The target is a bacteriophage protein: MANSSATGGYLAPIAISPPLEDAELEALFLGFIAGVSGLPPNMVRTHWPAAGVEPPAQSDTWCLMDIRAQTADAGPVVAHDPAGEGSDSYVRHEDIEVLCSMFGPNALRHAALLRDGAAVPQNREPLLAQGMAVGGAGPILARHELVNQQWIRQFDMTLHFKRRVTRIYPVLNLLSAQVTTHAASLSPTDHINHLAD

The starting binder is a nanobody, numbered sequentially along its chain: QVQLVESGGGLVQPGGSLRLSCAASGFTVSRSYMSWVRQAPGEGFEWVSSILLGILVYDGDSAKGRFTTSRDDAKNTLYLQMSNLQPEDTGVYYCATLRISRDSGQTWSWGQGTQVTVSS

This is the structural model for those sequences.
């Protein structure tokens, strides 16, 4: 079904413990922001540019989170695992930047709790279990906005996260039977990976 | 499709205990952001607790110290152990899971709820 180094074609990773992506990644960050800032989970919202979503009431304190960047290192570290039929691991390190915009009457308090709580080792443990480290929090920056003829204070801060992403590709071991069964017209050495021991 | 079914509610005297269950289908509890939410008569919703990846990630002020959230991954079931119940804990208790979509950002999928009544 899936391609491997033996079939040719484009390889897809083997789905063993894939990194959190999309909605799962957003849920992870929502959980961190709510849990560390003390905001109830329904008061932490994602920003989805295609949809108009009414904000919470002006009397509510709430946070809009937005994953602004996922920057990978320049190139992967590659290692072959000879176990079983063989595979290659491709390891990248990502920096993830999340913008948190705090609104409402207690916005600064909750922003400060998030900034300071992000440094607490126990608060970092759920993320570490997912292979993600807290890289730090940026400064809390005050803004003013006019909403319904009232000036509303907004406080922006950026959270930085780092994670190690591993993807496993089916780059199979070269078996001795594969090498010995090639016709003389082929050059097995052109395609040989390290043999599994 | 996502389905959540709460059970275990009932009438209990102040100081008593109850254990609520939330049987889930159509998704995996162990990989999902799961919450207990309650609504007292005539009031809005109050988040009680949330668990993600086996870790308590939200614990509401009113529940702190009296309620314990857990799950059974083999049964795909979320639990809320409530102790030392007080009349202000009366309400409908819902199990909810966070759903995030490209179109609307986020929503919560809810069960039908289970009634908890603490009556002196």
């Amino acid at each position: 079904m899936a391609n491997s180094s033996a079939t040719g074609g484009y390889l897809a990773p083997i789905a063993i413990s894939p990194p959190l992506e999309d909605a799962e990644l957003e849920a992870l960050f929502l959980g961190f922001i709510a849990g560390v800032s003390g905001l109830p989970p329904n008061m932490v919202r994602t920003h989805w540019p295609a949809a108009g979503v009414e904000p919470p009431a002006q009397s509510d304190t709430w946070c809009l989170m937005d994953i602004r960047a996922q920057t990978a290192d320049a190139g992967p570290v590659v290692a072959h695992d000879p176990a079983g039929e063989g595979s290659d691991s491709y390891v990248r390190h990502e920096d993830i930047e999340v913008l948190c915009s705090m609104f409402g009457p207690n916005a600064l308090r909750h922003a400060a709790l998030l900034r300071d709580g992000a440094a607490v080792p126990q608060n970092r443990e759920p993320l570490l279990a997912q292979g993600m480290a807290v890289g730090g929090a940026g400064p809390i920056l005050a803004r003013h906005e006019l909403v319904n003829q009232q000036w509303i204070r907004q406080f922006d801060m950026t959270l930085h996260f780092k994670r190690r992403v591993t993807r496993i590709y089916p780059v199979l071991n070269l078996l001795s039977a594969q090498v010995t069964t090639h016709a003389a017209s082929l050059s097995p050495t052109d395609h040989i990976n390290h043999l599994a021991d | 499709q996502v389905q959540l079914v709460e059970s275990g509610g009932g009438l209990v005297q102040p100081g008593g205990s109850l254990r609520l269950s939330c049987a889930a289908s159509g998704f995996t509890v162990s990989r999902s952001y799961m919450s207990w939410v309650r609504q007292a008569p005539g009031e809005g919703f109050e988040w009680v607790s949330s668990i993600l990846l086996g870790i308590l990630v939200y614990d509401g002020d009113s529940a702190k110290g009296r309620f314990t959230t857990s799950r059974d991954d083999a049964k795909n079931t979320l639990y809320l152990q409530m102790s030392n119940l007080q009349p202000e804990d009366t309400g409908v208790y819902y199990c909810a899971t966070l759903r995030i979509s490209r179109d609307s950002g986020q929503t919560w999928s809810w069960g039908q709820g289970t009634q908890v009544t603490v009556s002196s």

All structures and binding outcomes here are computed, not measured.

Round 1 tries S101->Y in the binder's CDR3, where serine has no stable target contact. Would this variant be preferred over the reference, the best design so far and at present the starting nanobody?

Result: No; neither is predicted to bind better. Tyrosine also finds no partner, and the swap is dropped.

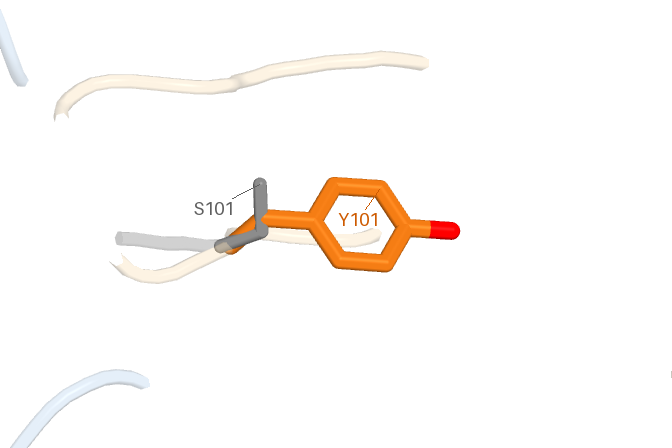
S101->Y, with the old side chain gray and the new one orange; target residues, otherwise blue, are too distant to appear. These views use one predicted model apiece and draw its polar contacts as dashes; the text follows the consensus of the predictions, so the two can differ.

Round 2 makes R31->N in CDR1, where arginine forms a salt bridge with target E24. Gain, loss, or wash?

Result: A predicted wash. Asparagine makes no lasting contact, while binder V57 rests on target G31 and forms a backbone hydrogen bond with target G35. The salt bridge may be worth little, or these contacts may offset its loss.

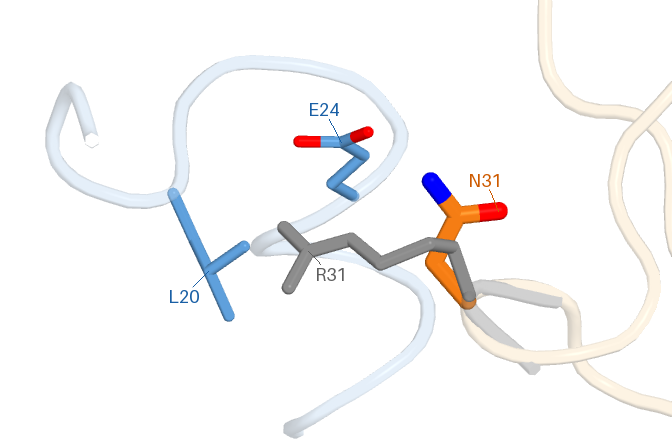
R31->N beside target L20 and E24.

Round 3 brings S104->N to CDR3, replacing a serine with no regular target partner. Does the variant lose affinity?

Result: No, predicted affinity is preserved. Asparagine stays unengaged too, which probably makes this exchange of small polar residues harmless.

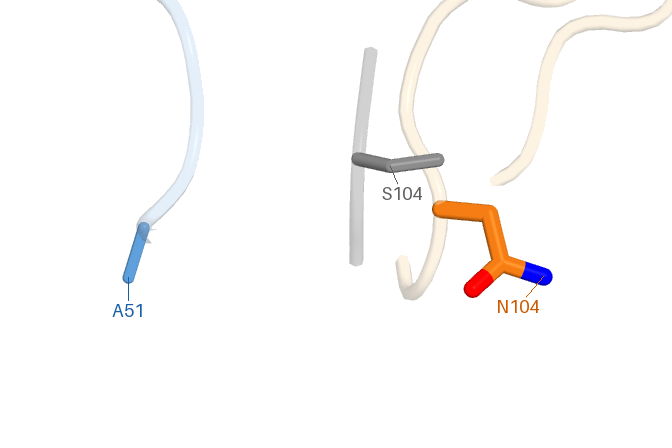
S104->N with target A51.

Round 4 tests V57->Y in CDR2, where valine only grazes target G31 and G35. Is the binder weaker or stronger?

Result: Neither, in the model. Tyrosine lies against target G31, F32 and P126, and its backbone hydrogen-bonds to that of G35, while binder I100 loses target A27. The contacts do not explain why this broader packing brings no benefit.

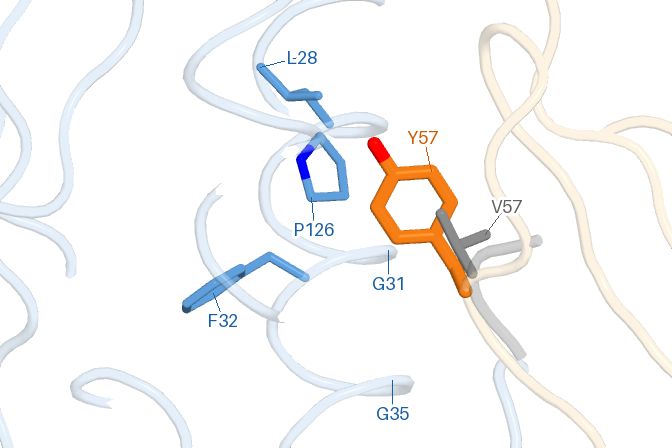
V57->Y among target L28, G31, F32, G35 and P126.

Round 5 puts Y33->D in CDR1, where tyrosine rests against target L30, G31 and P41. Is it worth synthesizing for tighter binding?

Result: No, it is predicted to bind worse. The nanobody docks differently, with D33 forming a salt bridge to target R164. A short, charged side chain probably cannot replace a ring on the original nonpolar patch.

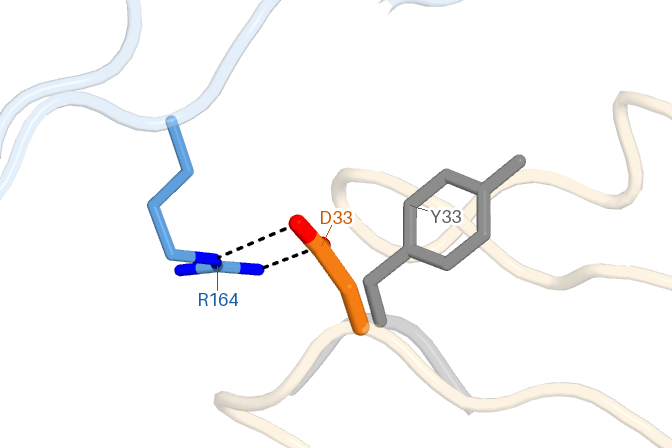
Y33->D with target R164, the reference binder laid onto the variant's pose.

Round 6 tries R31->H, replacing the binder arginine that pairs with target E24. Would it be preferred over the reference, still the starting design?

Result: No; computed binding is about equal. Histidine only brushes E24, again suggesting that the salt bridge is dispensable.

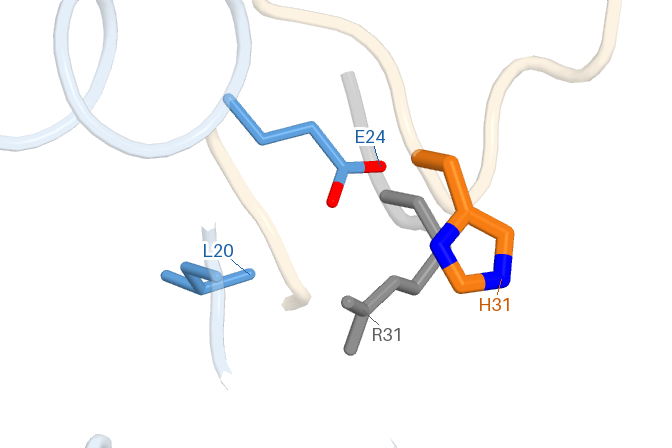
R31->H beside target L20 and E24.

Round 7 makes R102->M in CDR3, where arginine has no consistent hold on the target. A quick check: gain, loss, or wash?

Result: A wash in the model. Methionine gains no hold either, so the positive charge here seems to matter little.

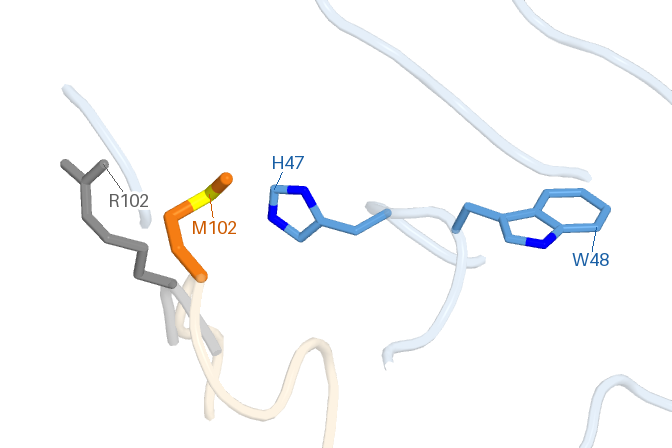
R102->M with target H47 and W48.

Round 8 tests D103->G, at a CDR3 aspartate without a stable target contact. Does the variant lose affinity?

Result: No, affinity is expected to hold. Glycine just grazes target A50. The loop apparently tolerates both the missing charge and the added flexibility.

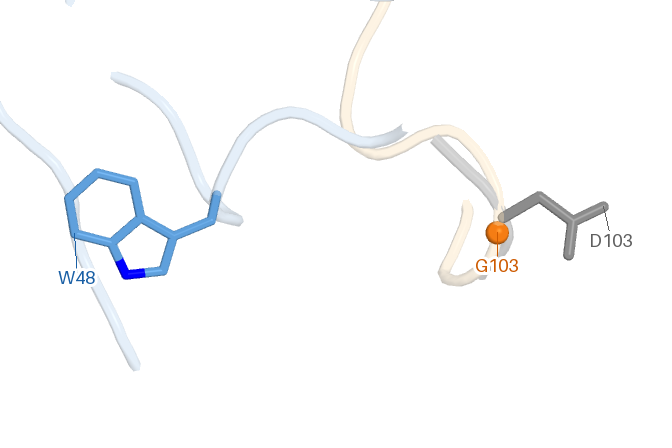
D103->G with target W48.

Round 9 returns to the unengaged CDR3 arginine with R102->Q. Weaker or stronger?

Result: Neither, by prediction. Glutamine also lacks a lasting partner. Charged, nonpolar and neutral polar residues fare alike here, as expected outside the binding surface.

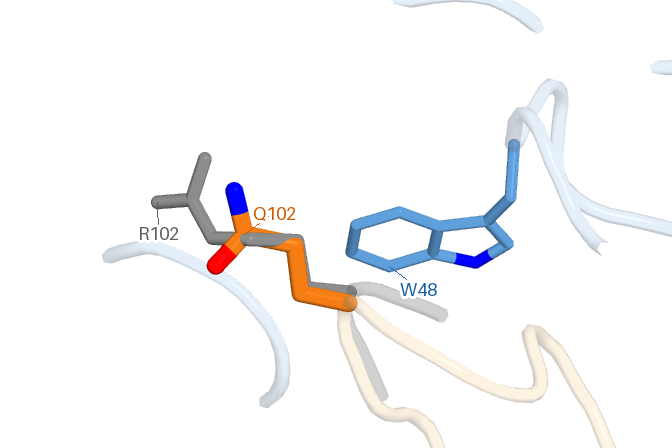
R102->Q with target W48.

Round 10 puts L98->F in CDR3, where leucine sits against A27 and L30 on a target helix. Is it worth making for tighter binding?

Result: No, it is predicted to bind far worse. Phenylalanine touches the same two residues. Binder I100 loses target A27, but that also happens in neutral rounds, so the contacts do not explain the drop. The rigid ring may be too bulky for this space.

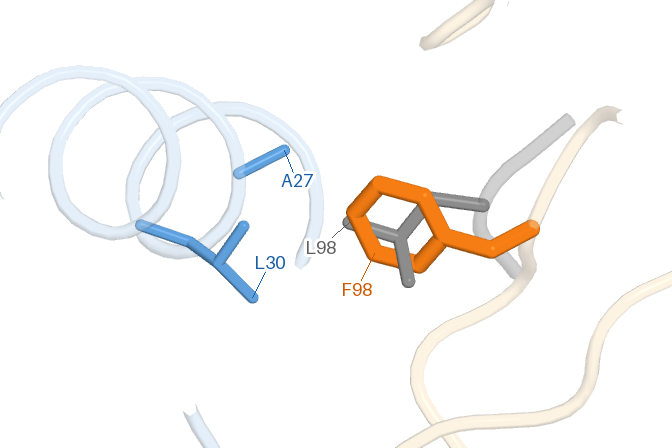
L98->F beside target A27 and L30.

Round 11 tries S104->R, at the CDR3 serine with no regular partner. Would this variant be preferred over the reference?

Result: No; neither has a predicted edge. Even the long arginine makes no stable contact, suggesting that this side chain faces solvent.

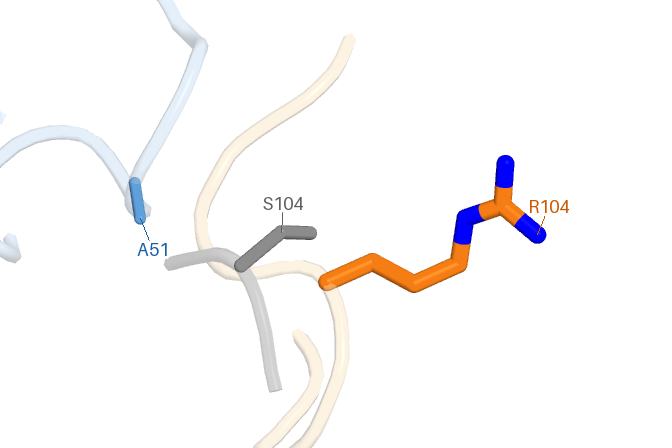
S104->R with target A51.

Round 12 makes Y33->K, replacing the binder ring that covers target L30, G31 and P41. Gain, loss, or wash?

Result: A large predicted loss. No reliable binding arrangement emerges, so no new contacts can be described. With both charges faring badly, the likely lesson is that this patch needs an uncharged, hydrophobic partner.

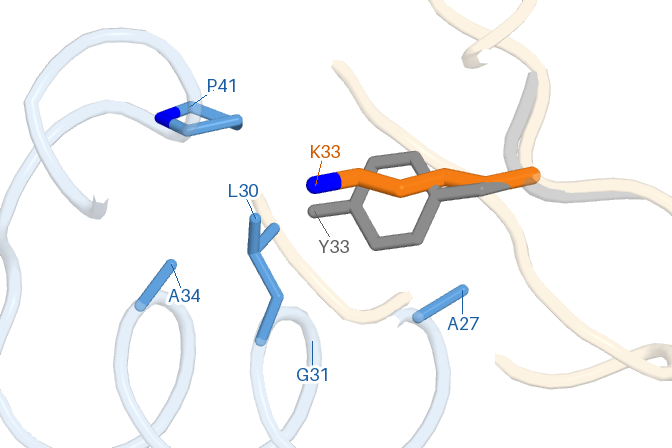
Y33->K laid onto the reference pose, with target A27, L30, G31, A34 and P41.

Round 13 tests G105->L in CDR3, where glycine lightly touches target T46. Does the variant lose affinity?

Result: No, modelled affinity is preserved. Leucine skims target V53. Binder L52, V57 and S104 pick up target A27, G31 and H47 respectively, while binder I100 loses target E26 and A27. These shifts may cancel out.

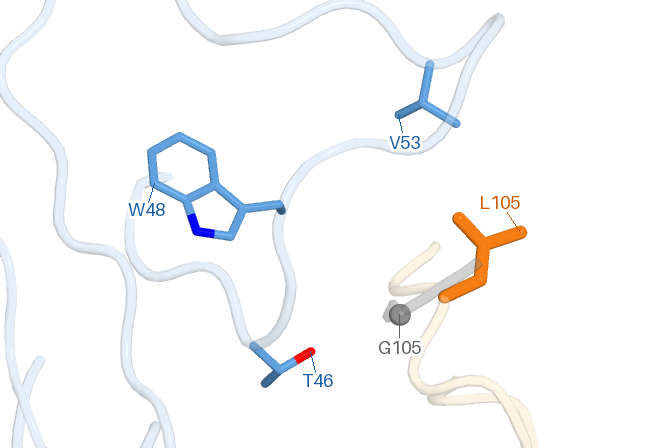
G105->L with target T46, W48 and V53.

Round 14 applies S101->L to a CDR3 serine that makes no lasting target contact. Is the binder weaker or stronger?

Result: Neither, as computed. Leucine, like tyrosine before it, stays unpartnered, probably because the target is out of reach.

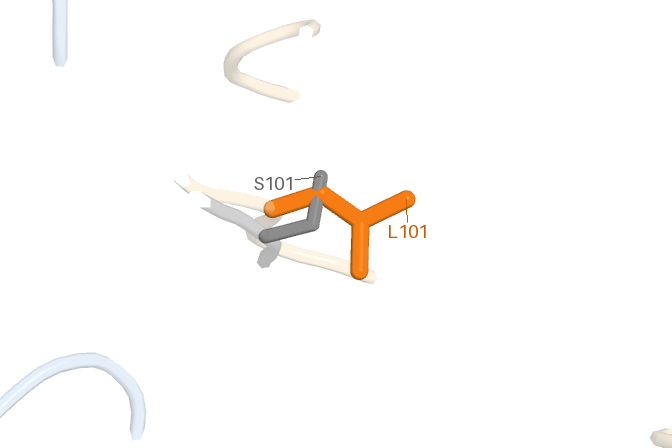
S101->L, with no target residue near enough to draw.

Round 15 tries L98->Q, replacing the binder leucine that meets target A27 and L30. Is it worth synthesizing if the goal is tighter binding?

Result: Probably not; predicted binding looks unchanged. Glutamine touches both residues only lightly, and binder I100 loses target A27. A flexible side chain of roughly leucine's size seems acceptable here even when polar.

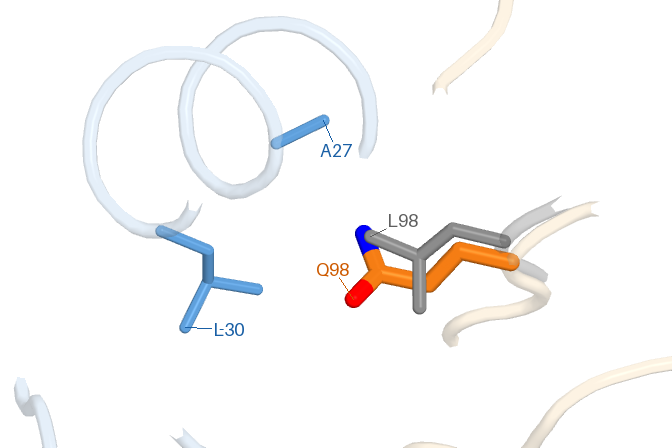
L98->Q beside target A27 and L30.

Round 16 makes L98->G, removing that same side chain from target A27 and L30. Would it be preferred over the reference, which remains the starting design?

Result: No, the reference is predicted to bind better. Glycine keeps no stable contact, and binder Q106 loses its packing against target R45. Glycine may leave a gap or loosen the loop. Taken with phenylalanine and glutamine, this suggests that position 98 needs a medium-sized residue.

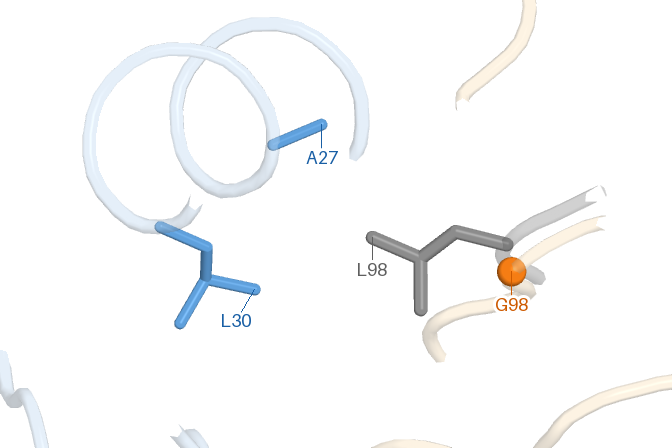
L98->G beside target A27 and L30.

Round 17 tests Y33->F, taking the hydroxyl off the binder ring that lies on target L30, G31 and P41. Gain, loss, or wash?

Result: A predicted gain, and this variant becomes the reference. Phenylalanine keeps those contacts and adds target A27, which binder L98 and I100 give up. Binder V57 also settles on target G31, as it does in many neutral rounds. The nonpolar patch probably favors a ring with no polar group to bury, consistent with the poor showing of aspartate and lysine.

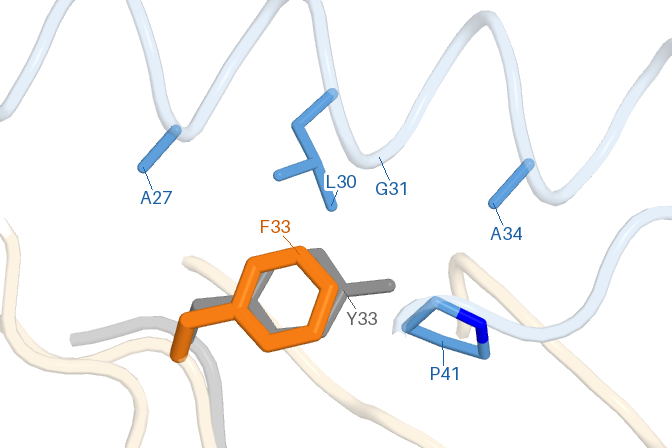
Y33->F among target A27, L30, G31, A34 and P41.

Round 18 adds V57->L to the F33 reference, in which this CDR2 valine rests on target G31 and shares a backbone hydrogen bond with target G35. Does the variant lose affinity?

Result: No, it gains predicted affinity, and the swap is kept. Leucine holds G31 and reaches target L28, though the hydrogen bond is no longer seen, and binder I100 regains target A27. Leucine may fit this hydrophobic helix face better than either the shorter valine or the bulkier tyrosine, although tyrosine is tested only alongside Y33.

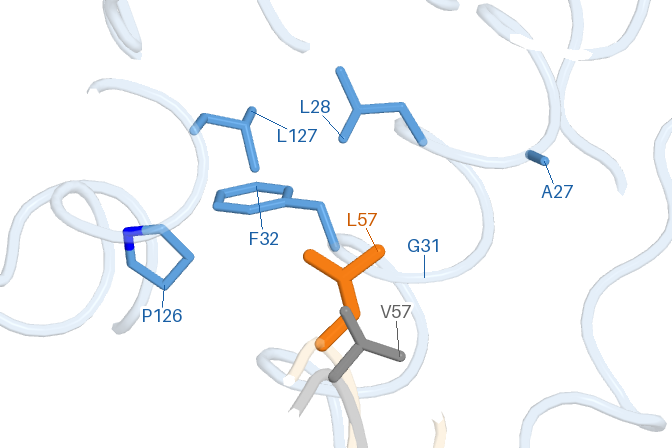
V57->L among target A27, L28, G31, F32, P126 and L127.

The best design carries Y33->F and V57->L and is predicted to bind far better than the start: QVQLVESGGGLVQPGGSLRLSCAASGFTVSRSFMSWVRQAPGEGFEWVSSILLGILLYDGDSAKGRFTTSRDDAKNTLYLQMSNLQPEDTGVYYCATLRISRDSGQTWSWGQGTQVTVSS

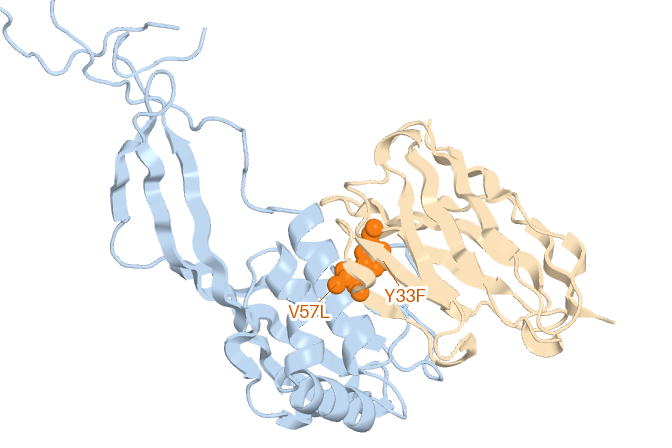
The final complex, with the target pale blue, the binder pale orange and the side chains that differ from the start as orange spheres.

What does this target want from a binder? The predictions favor well-fitted hydrophobic cover for its helix face at A27, L28, L30 and G31, and for nearby loop residue P41. On the binder, that means an aromatic ring at 33, preferably phenylalanine, a leucine at 57, and a medium-sized residue at 98, where leucine and glutamine both serve.

The rest of the modelled interface lies mostly at unswapped positions, whose preferences are untested. Binder W47, Y58 and W108 gather around target P41, while binder L52, L53 and I55 cover target L20, A27, L28, P126 and Q130. Binder I100 lies along target A23, E26 and A27, and binder Q106 hydrogen-bonds to the target backbone at V44 and T46.

The predictions argue against a charge at binder position 33 and against either a bulky ring or glycine at 98. They are largely indifferent to the salt bridge from binder R31 and to the swaps tried at CDR3 positions 101 through 105.